A phenylalanine is the lone aromatic residue in the site targeted on this terminase from the Terrabacteria group, a mostly helical surface of leucines, threonines and charged side chains. The binder is a 93-residue minibinder that meets it with two helices.

Target sequence, possibly one domain of the protein: MAVPTAKRLREYLGDRYTESDEELIDLYIDTHKFYRRLKKEVAENPLMMRHTNKAGAENLVKNPLAIELTKTVTTLNNLLKSLDLTPAQRKELNAGGDDDDDGFGKF

Starting binder: SSDLQEELMEEYLKLAKFAFEVHSKIILDENKSLKNRENALEALIHMHKDMKDLAKYVDNPELKELIEEIKEKLPEFEKKIAEARKEDARRNQ

Here is the predicted structure of the unmutated complex.
Amino acid sequence: MAVPTAKRLREYLGDRYTESDEELIDLYIDTHKFYRRLKKEVAENPLMMRHTNKAGAENLVKNPLAIELTKTVTTLNNLLKSLDLTPAQRKELNAGGDDDDDGFGKF
Amino acid sequence: SSDLQEELMEEYLKLAKFAFEVHSKIILDENKSLKNRENALEALIHMHKDMKDLAKYVDNPELKELIEEIKEKLPEFEKKIAEARKEDARRNQ
């Protein structure tokens, strides 16, 4: 899913846009890029870690760090609420995501 | 896998530092609406909680330092928002 552009975010703010919104816009875009990278990395290289049992056999289990990083990316998206967007505009930005299960767009 | 985790951690910390800086400015800016300032504080509190949860799994000095910096600032930020709520209530009477 495409990362929204700064131009699109400024258009959503319209007359409410101020120069002080520029840092929030940058933060949102950077956070969204990070989320897309995390989602791609999990899909292509599942964040699994090796677990060696007492018999010496190796198993792959989900890496708890990857799970927590996904939660913290979701929390970083909550920082977007500081932009003065309408709920409809926030939903529209999040509807650009195909996966309603992930939570980046579910704020 | 280990190198990937370090890269993801580094990127996360860069974003978290930026978020802390930006939202601190909003919380302290008396020209911003009370709603915006409250939302910024709420978001910072949520990030702080998730960072503490993450620290249970990662031994990262930068993460621990940022967690402590936020902890030290939160009482000031909560006081500023409480003062703004009192002022808002007075103006709406």
């Amino acid at each position: 899913m495409a990362v929204p552009t700064a131009k699109r975010l400024r258009e959503y703010l319209g007359d409410r846009y101020t120069e002080s919104d520029e840092e929030l816009i940058d933060l949102y875009i950077d956070t969204h890029k990070f989320y897309r990278r995390l989602k791609k990395e999990v899909a292509e290289n599942p964040l699994m870690m090796r677990h060696t049992n007492k018999a010496g056999a190796e198993n792959l289990v989900k890496n708890p760090l990857a799970i927590e990083l996904t939660k913290t990316v979701t929390t970083l998206n909550n920082l977007l609420k500081s932009l003065d967007l309408t709920p409809a505009q926030r939903k529209e930005l999040n509807a650009g995501g195909d996966d309603d299960d992930d939570g980046f767009g579910k704020f | 896998s280990s190198d990937l985790q370090e890269e993801l951690m580094e990127e996360y910390l860069k974003l978290a530092k930026f978020a802390f800086e930006v939202h601190s400015k909003i919380i302290l800016d008396e020209n911003k609406s009370l709603k915006n300032r409250e939302n910024a504080l709420e978001a910072l509190i949520h990030m702080h909680k998730d960072m503490k949860d993450l620290a249970k799994y990662v031994d990262n000095p930068e993460l621990k330092e940022l967690i402590e910096e936020i902890k030290e600032k939160l009482p000031e930020f909560e006081k500023k928002i409480a003062e703004a709520r009192k002022e808002d209530a007075r103006r709406n009477q």

Every structure here, and every gain, loss or tie in binding, is estimated by computation rather than measured. Substitutions are always in the binder. Each candidate is built on the baseline, the best design so far, and its substitutions are carried forward only if it improves on that baseline.

## Candidate 1

Q: What does A19Y, in the first helix, do?

A: The candidate is predicted to bind more tightly and becomes the baseline. Alanine touches only target L27, while tyrosine also reaches target T75 and L79. The ring probably fills space that a methyl group leaves empty.

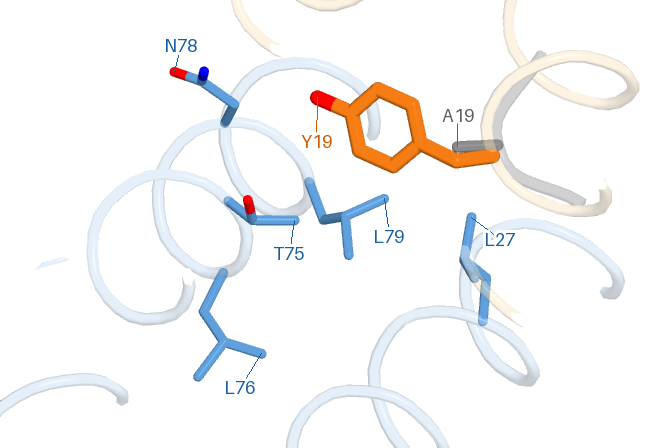
A19Y near target L27, T75 and L79, with the old side chain gray, the new one orange and target residues blue. The close-ups each come from a single predicted structure, whose polar contacts are dashed; some don't hold up in repeat predictions, and the text doesn't count them.

## Candidate 2

Q: What follows from Y57F, in the second helix?

A: Predicted binding is essentially unchanged. Phenylalanine stays against target P64 but gives up target I67. The hydroxyl appears dispensable in this baseline.

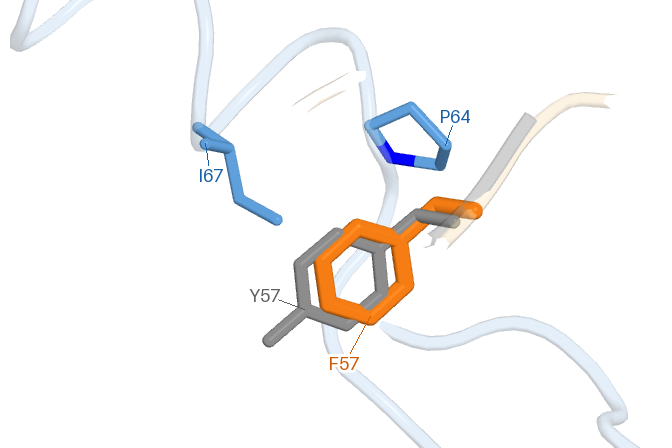
Y57F beside target P64 and I67.

## Candidate 3

Q: How does F18K/H23W, both in the first helix, fare?

A: Predicted binding is improved, and both substitutions are kept. Tryptophan preserves histidine's hydrogen bond to target S82 and lays its larger ring against target N78 and L79. Lysine keeps target L27 but loses phenylalanine's contacts with target E23 and D26. Binder Y19 also gains a hydrogen bond to target T31. The added ring surface is a plausible cause, though this pair cannot apportion the credit.

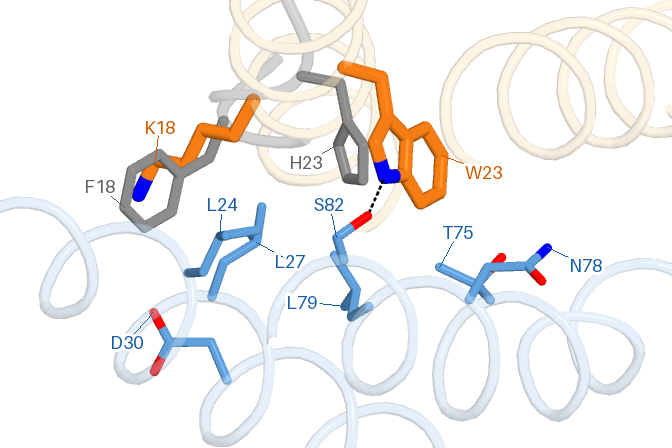
F18K and H23W with target L27, N78, L79 and S82.

## Candidate 4

Q: What about E11M/H46G, one in each helix?

A: Predicted binding stays about level. Methionine retains glutamate's contact with target F34 but cannot form its salt bridge to target R37. Neither histidine nor glycine at 46 touches the target consistently. The bridge seems to contribute little.

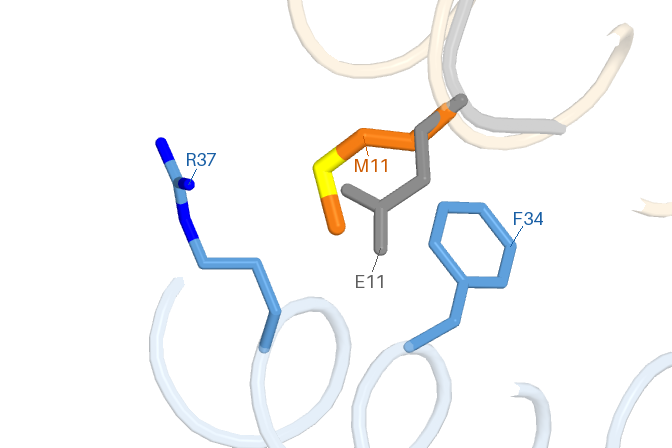
E11M beside target F34 and R37.

## Candidate 5

Q: What is the effect of E21K/I26L, in the first helix?

A: There is no clear change in predicted binding. Lysine turns a like-charge encounter with target E23 into a salt bridge, while leucine, like isoleucine, only grazes target L24 and S82. Binder N36 loses its hydrogen bond to target D84, which might offset any benefit.

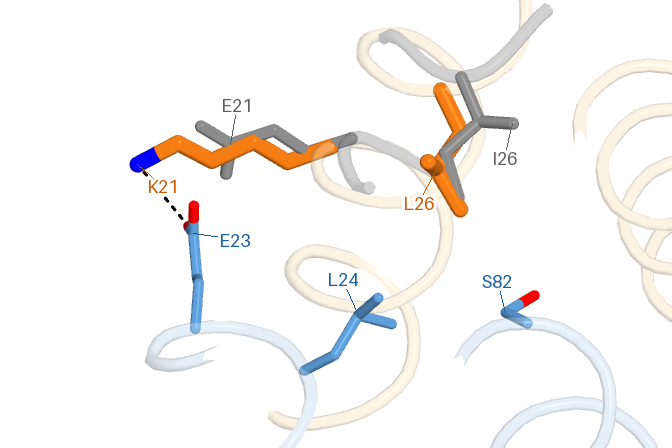
E21K and I26L near target E23, L24 and S82.

## Candidate 6

Q: How does L15D/N39Q, one in each helix, compare?

A: It is predicted to bind more weakly. Leucine rests against target D30 and F34, whereas aspartate hardly reaches F34. Position 39 only brushes target K81 with either side chain. A short, negative side chain beside an aromatic ring and another aspartate is the likelier culprit, although neither substitution is tested alone.

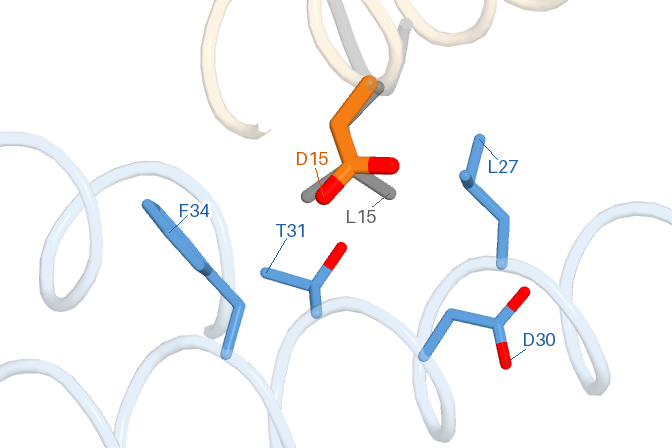
L15D near target D30 and F34.

## Candidate 7

Q: What happens with N36D/D53N, in the second helix?

A: Predicted binding is reduced. Asparagine 36 hydrogen-bonds to target D84, but aspartate makes no lasting contact, perhaps because the two acids repel. Position 53 trades a faint touch on target K71 for a hydrogen bond to target E68. Binder W23 also loses target N78 and L79, so the cause is uncertain.

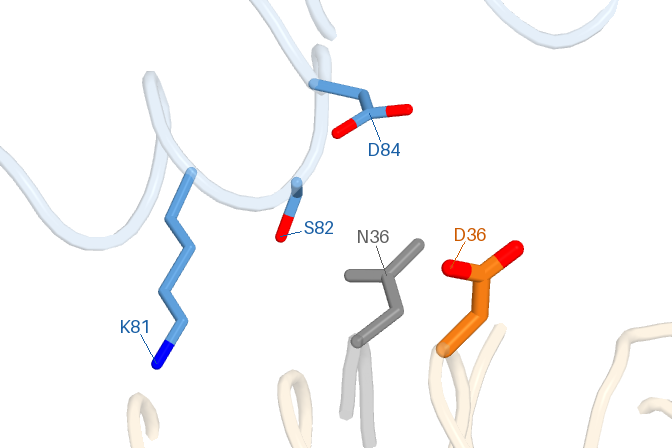
N36D near target K81, S82 and D84.

## Candidate 8

Q: What does H46F, in the second helix, do?

A: The prediction for binding barely moves. Phenylalanine meets target K71 and T74, where histidine has no stable partner. Elsewhere, binder D53 forms a salt bridge with target K71, while binder D50 approaches the like-charged target E68. Extra contact need not bring a net gain.

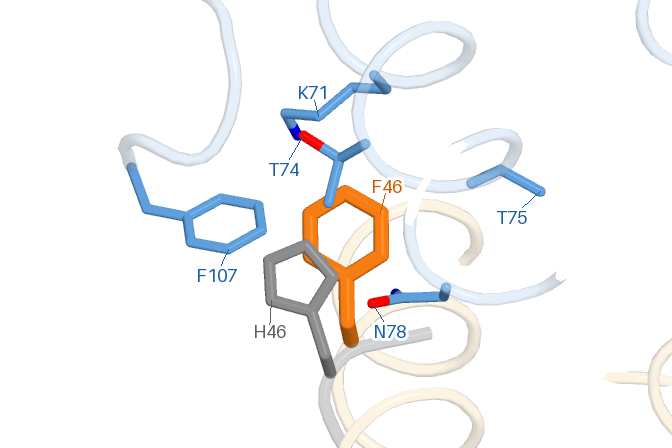
H46F beside target K71 and T74.

## Candidate 9

Q: How does the charge reversal E11K, in the first helix, fare?

A: Predicted binding is about the same. Lysine still lies against target F34, but the salt bridge with target R37 becomes a pairing of like charges. Glutamate, methionine and lysine all offer F34 a long carbon chain, which may matter more than their charge.

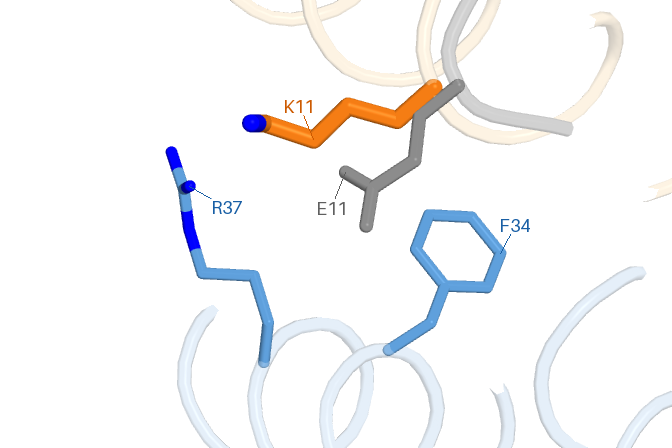
E11K beside target F34 and R37.

## Candidate 10

Q: What follows from V22M, in the first helix?

A: Predicted binding holds steady. Valine touches target E23, L24 and L27, and methionine keeps only L24. Binder N36 gains a hydrogen bond to the backbone of target S82. Either nonpolar side chain seems adequate at 22.

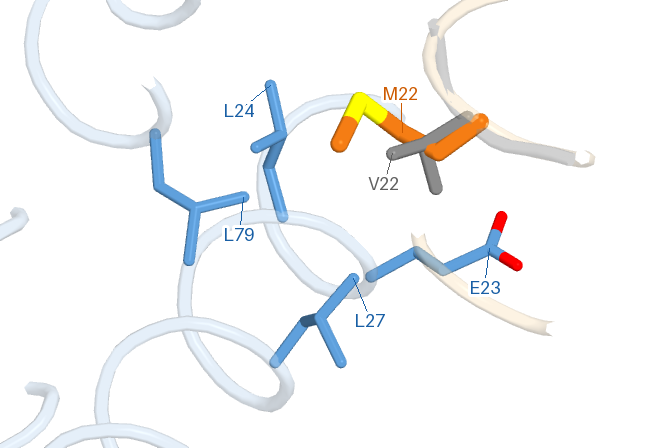
V22M among target E23, L24 and L27.

## Candidate 11

Q: What is the effect of E11K/Y19F, both in the first helix?

A: This candidate is predicted to bind far more weakly. Lysine again gives up the bridge to target R37, but that was neutral by itself, which points to Y19F. Phenylalanine keeps tyrosine's contacts with target L27, T31, T75 and L79, yet cannot hydrogen-bond to T31. The hydroxyl probably secures the ring by pairing with a polar group amid nonpolar neighbours.

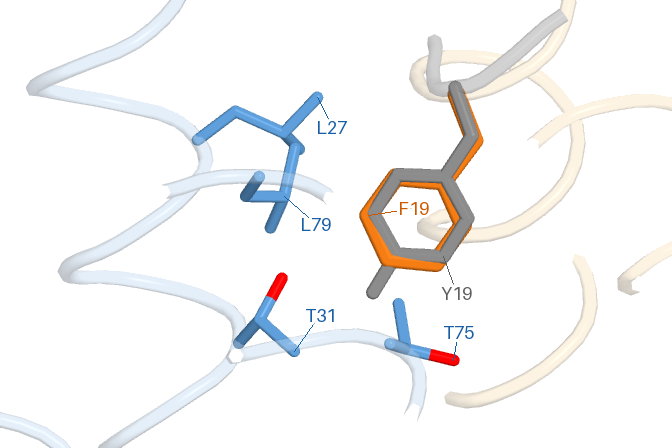
Y19F among target L27, T31, T75 and L79.

## Candidate 12

Q: What does E21K, in the first helix, do by itself?

A: It leaves predicted binding effectively unchanged. A salt bridge again replaces the like-charge approach to target E23, this time with no loss elsewhere. Water may screen these charges enough to make the pairing worth little.

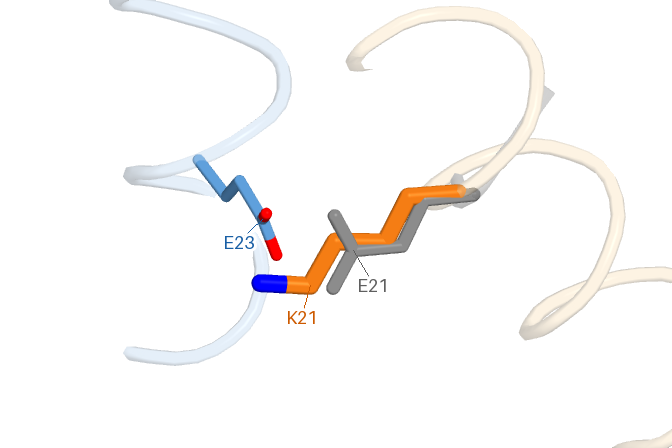
E21K beside target E23.

## Candidate 13

Q: How does N36K, in the second helix, compare?

A: It roughly ties with the baseline in predicted binding. Asparagine's hydrogen bond to target D84 gives way to a salt bridge with that residue and a hydrogen bond to the backbone of target S82. Positive charge is tolerated here without evident reward.

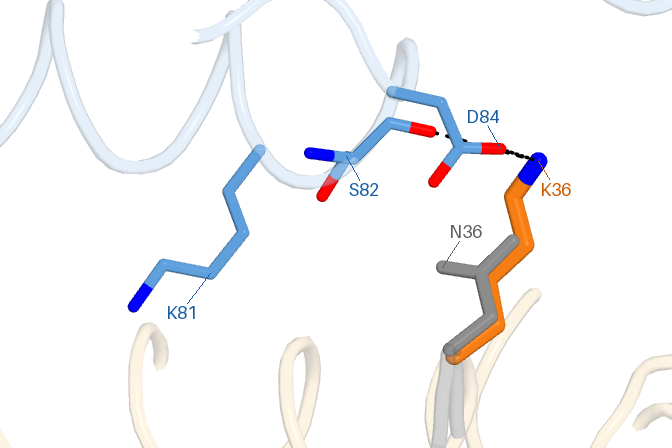
N36K near target S82 and D84.

## Candidate 14

Q: What happens with H46R, in the second helix?

A: Predicted binding shows no real shift. Arginine reaches target T74, which histidine does not reliably touch. With glycine and phenylalanine also tolerated, position 46 looks peripheral.

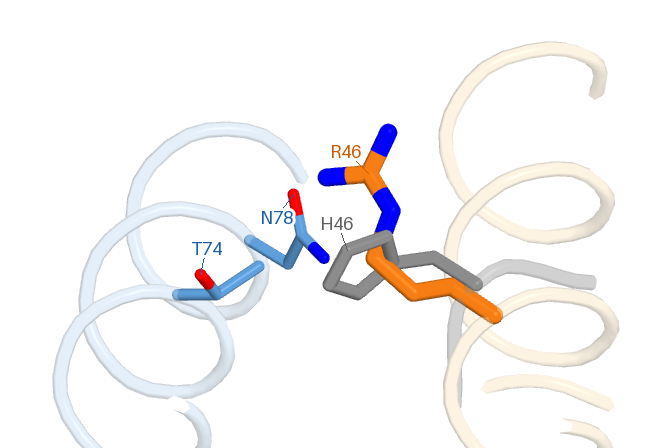
H46R near target T74 and N78.

## Candidate 15

Q: What about A16P/N36A, one in each helix?

A: The pair is predicted to bind more tightly and forms the new baseline. Position 16 has no persistent target contact before or after, and alanine 36 drops the hydrogen bond to target D84, merely skimming it and S82. Farther off, binder Q5 and Y12 gain hydrogen bonds to target E41 and E68, respectively, while binder E7 loses its bridge to target R37. Proline often bends a helix and might reseat this one, but the local contacts do not explain the gain, and neither substitution is isolated.

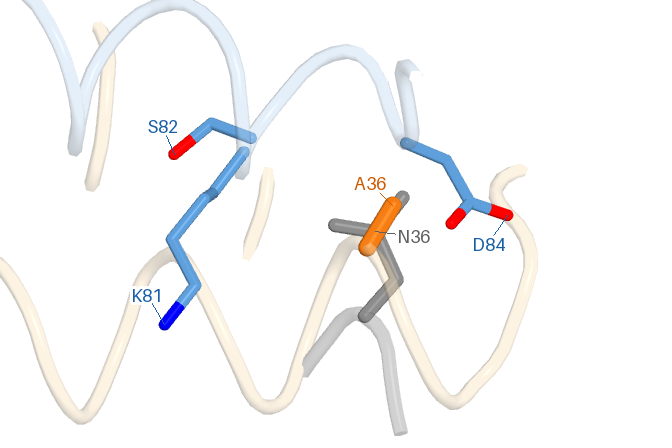
N36A near target S82 and D84.

## Candidate 16

Q: How does Q5R/L15K, in the first helix, fare?

A: Predicted binding is much as before. Arginine stays against target E41 and L65 but loses glutamine's hydrogen bond to E41 and its contact with target M48. Lysine keeps leucine's contact with target F34 and adds a salt bridge to target D30. Unlike aspartate, it has both the reach and the charge to suit these neighbours, though opposing effects could be cancelling.

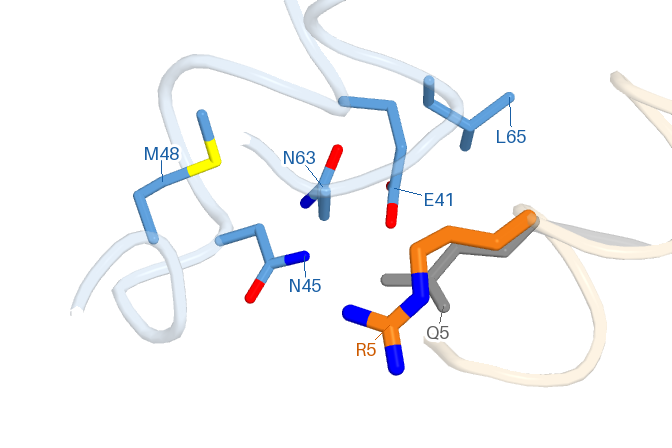
Q5R near target E41, M48 and L65.

## Candidate 17

Q: What follows from L8W/K32Y, in the first helix and the loop after it?

A: Predicted binding is sharply reduced. Leucine nestles among target F34, R37, L38, E41 and L65, and tryptophan loses R37. Tyrosine touches target T86 but forfeits lysine's hydrogen bond to target S20 and salt bridge to target D21. The binder shifts, and its L4 and Q5 leave target E41. Crowding at 8, the lost loop bonds or both could be responsible.

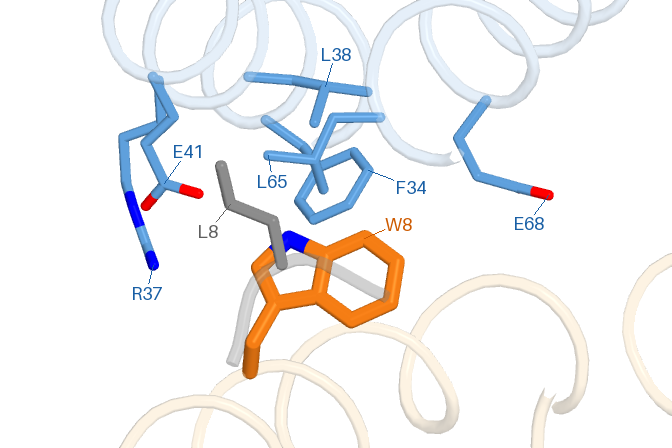
L8W among target F34, R37, L38, E41 and L65.

## Candidate 18

Q: What does L8F, in the first helix, do?

A: The candidate is predicted to bind much more weakly. Phenylalanine keeps target F34, L38 and L65 and gains E68, but loses R37 and E41. Binder L4 and Q5 again come away from target E41. The shared pattern suggests that this hollow fits leucine, and that a rigid ring pries the start of the helix away.

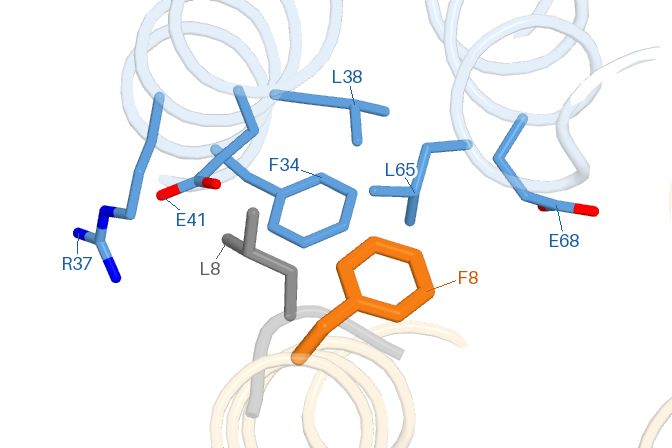
L8F among target F34, L38, L65 and E68.

## Candidate 19

Q: What is the effect of the reversion W23H, in the first helix?

A: Predicted binding falls steeply. Histidine keeps the hydrogen bond to target S82 but loses tryptophan's contacts with target N78 and L79. The binder moves, and its distant Q5 loses target E41 and L65. This isolates tryptophan's contribution in the baseline and suggests that its broad ring steadies the whole arrangement.

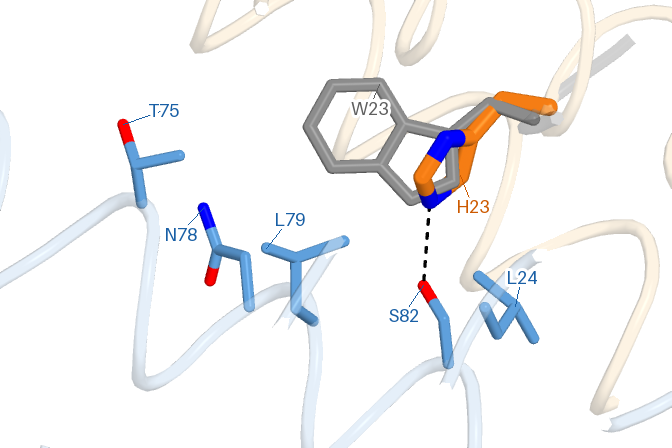
W23H near target N78, L79 and S82.

## What the predictions favor

The best design is candidate 15, carrying A16P/F18K/A19Y/H23W/N36A. It is predicted to bind far more tightly than the starting binder, and its interface is modelled with confidence.

Final binder: SSDLQEELMEEYLKLPKKYFEVWSKIILDENKSLKARENALEALIHMHKDMKDLAKYVDNPELKELIEEIKEKLPEFEKKIAEARKEDARRNQ

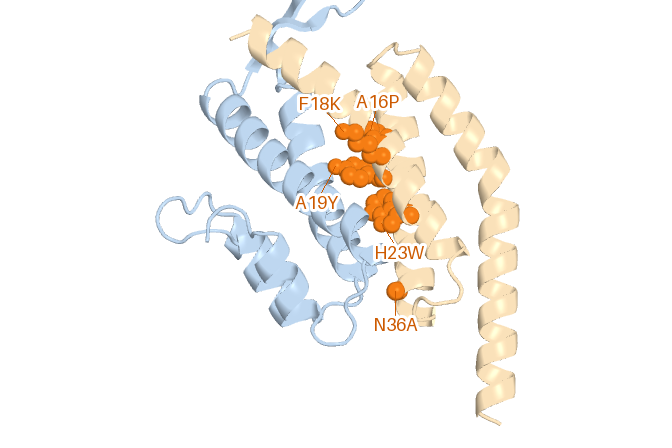
The final complex, with the target pale blue, the binder pale orange and side chains that differ from the start shown as orange spheres.

The predictions favor an interface carried by three positions on the binder's first helix. Position 8 calls for leucine among target F34, L38 and L65. Position 19 calls for tyrosine, with its ring against target L27, T75 and L79 and its hydroxyl bonded to target T31. Position 23 calls for tryptophan, covering target N78 and L79 while bonding to S82. Binder positions 11 and 15 appear to suit side chains with enough carbon to lie against target F34. Binder P16, K18 and A36 belong to the best design, but their individual worth is unresolved.

Binder positions 11, 21 and 46 tolerate changes of charge, and added salt bridges bring no clear predicted gain by themselves. The predictions argue against aromatic rings at 8, removing the hydroxyl at 19 and shrinking the ring at 23. More tentatively, since these come from paired substitutions, they disfavor aspartate at binder 15 or 36, next to target D30 and D84.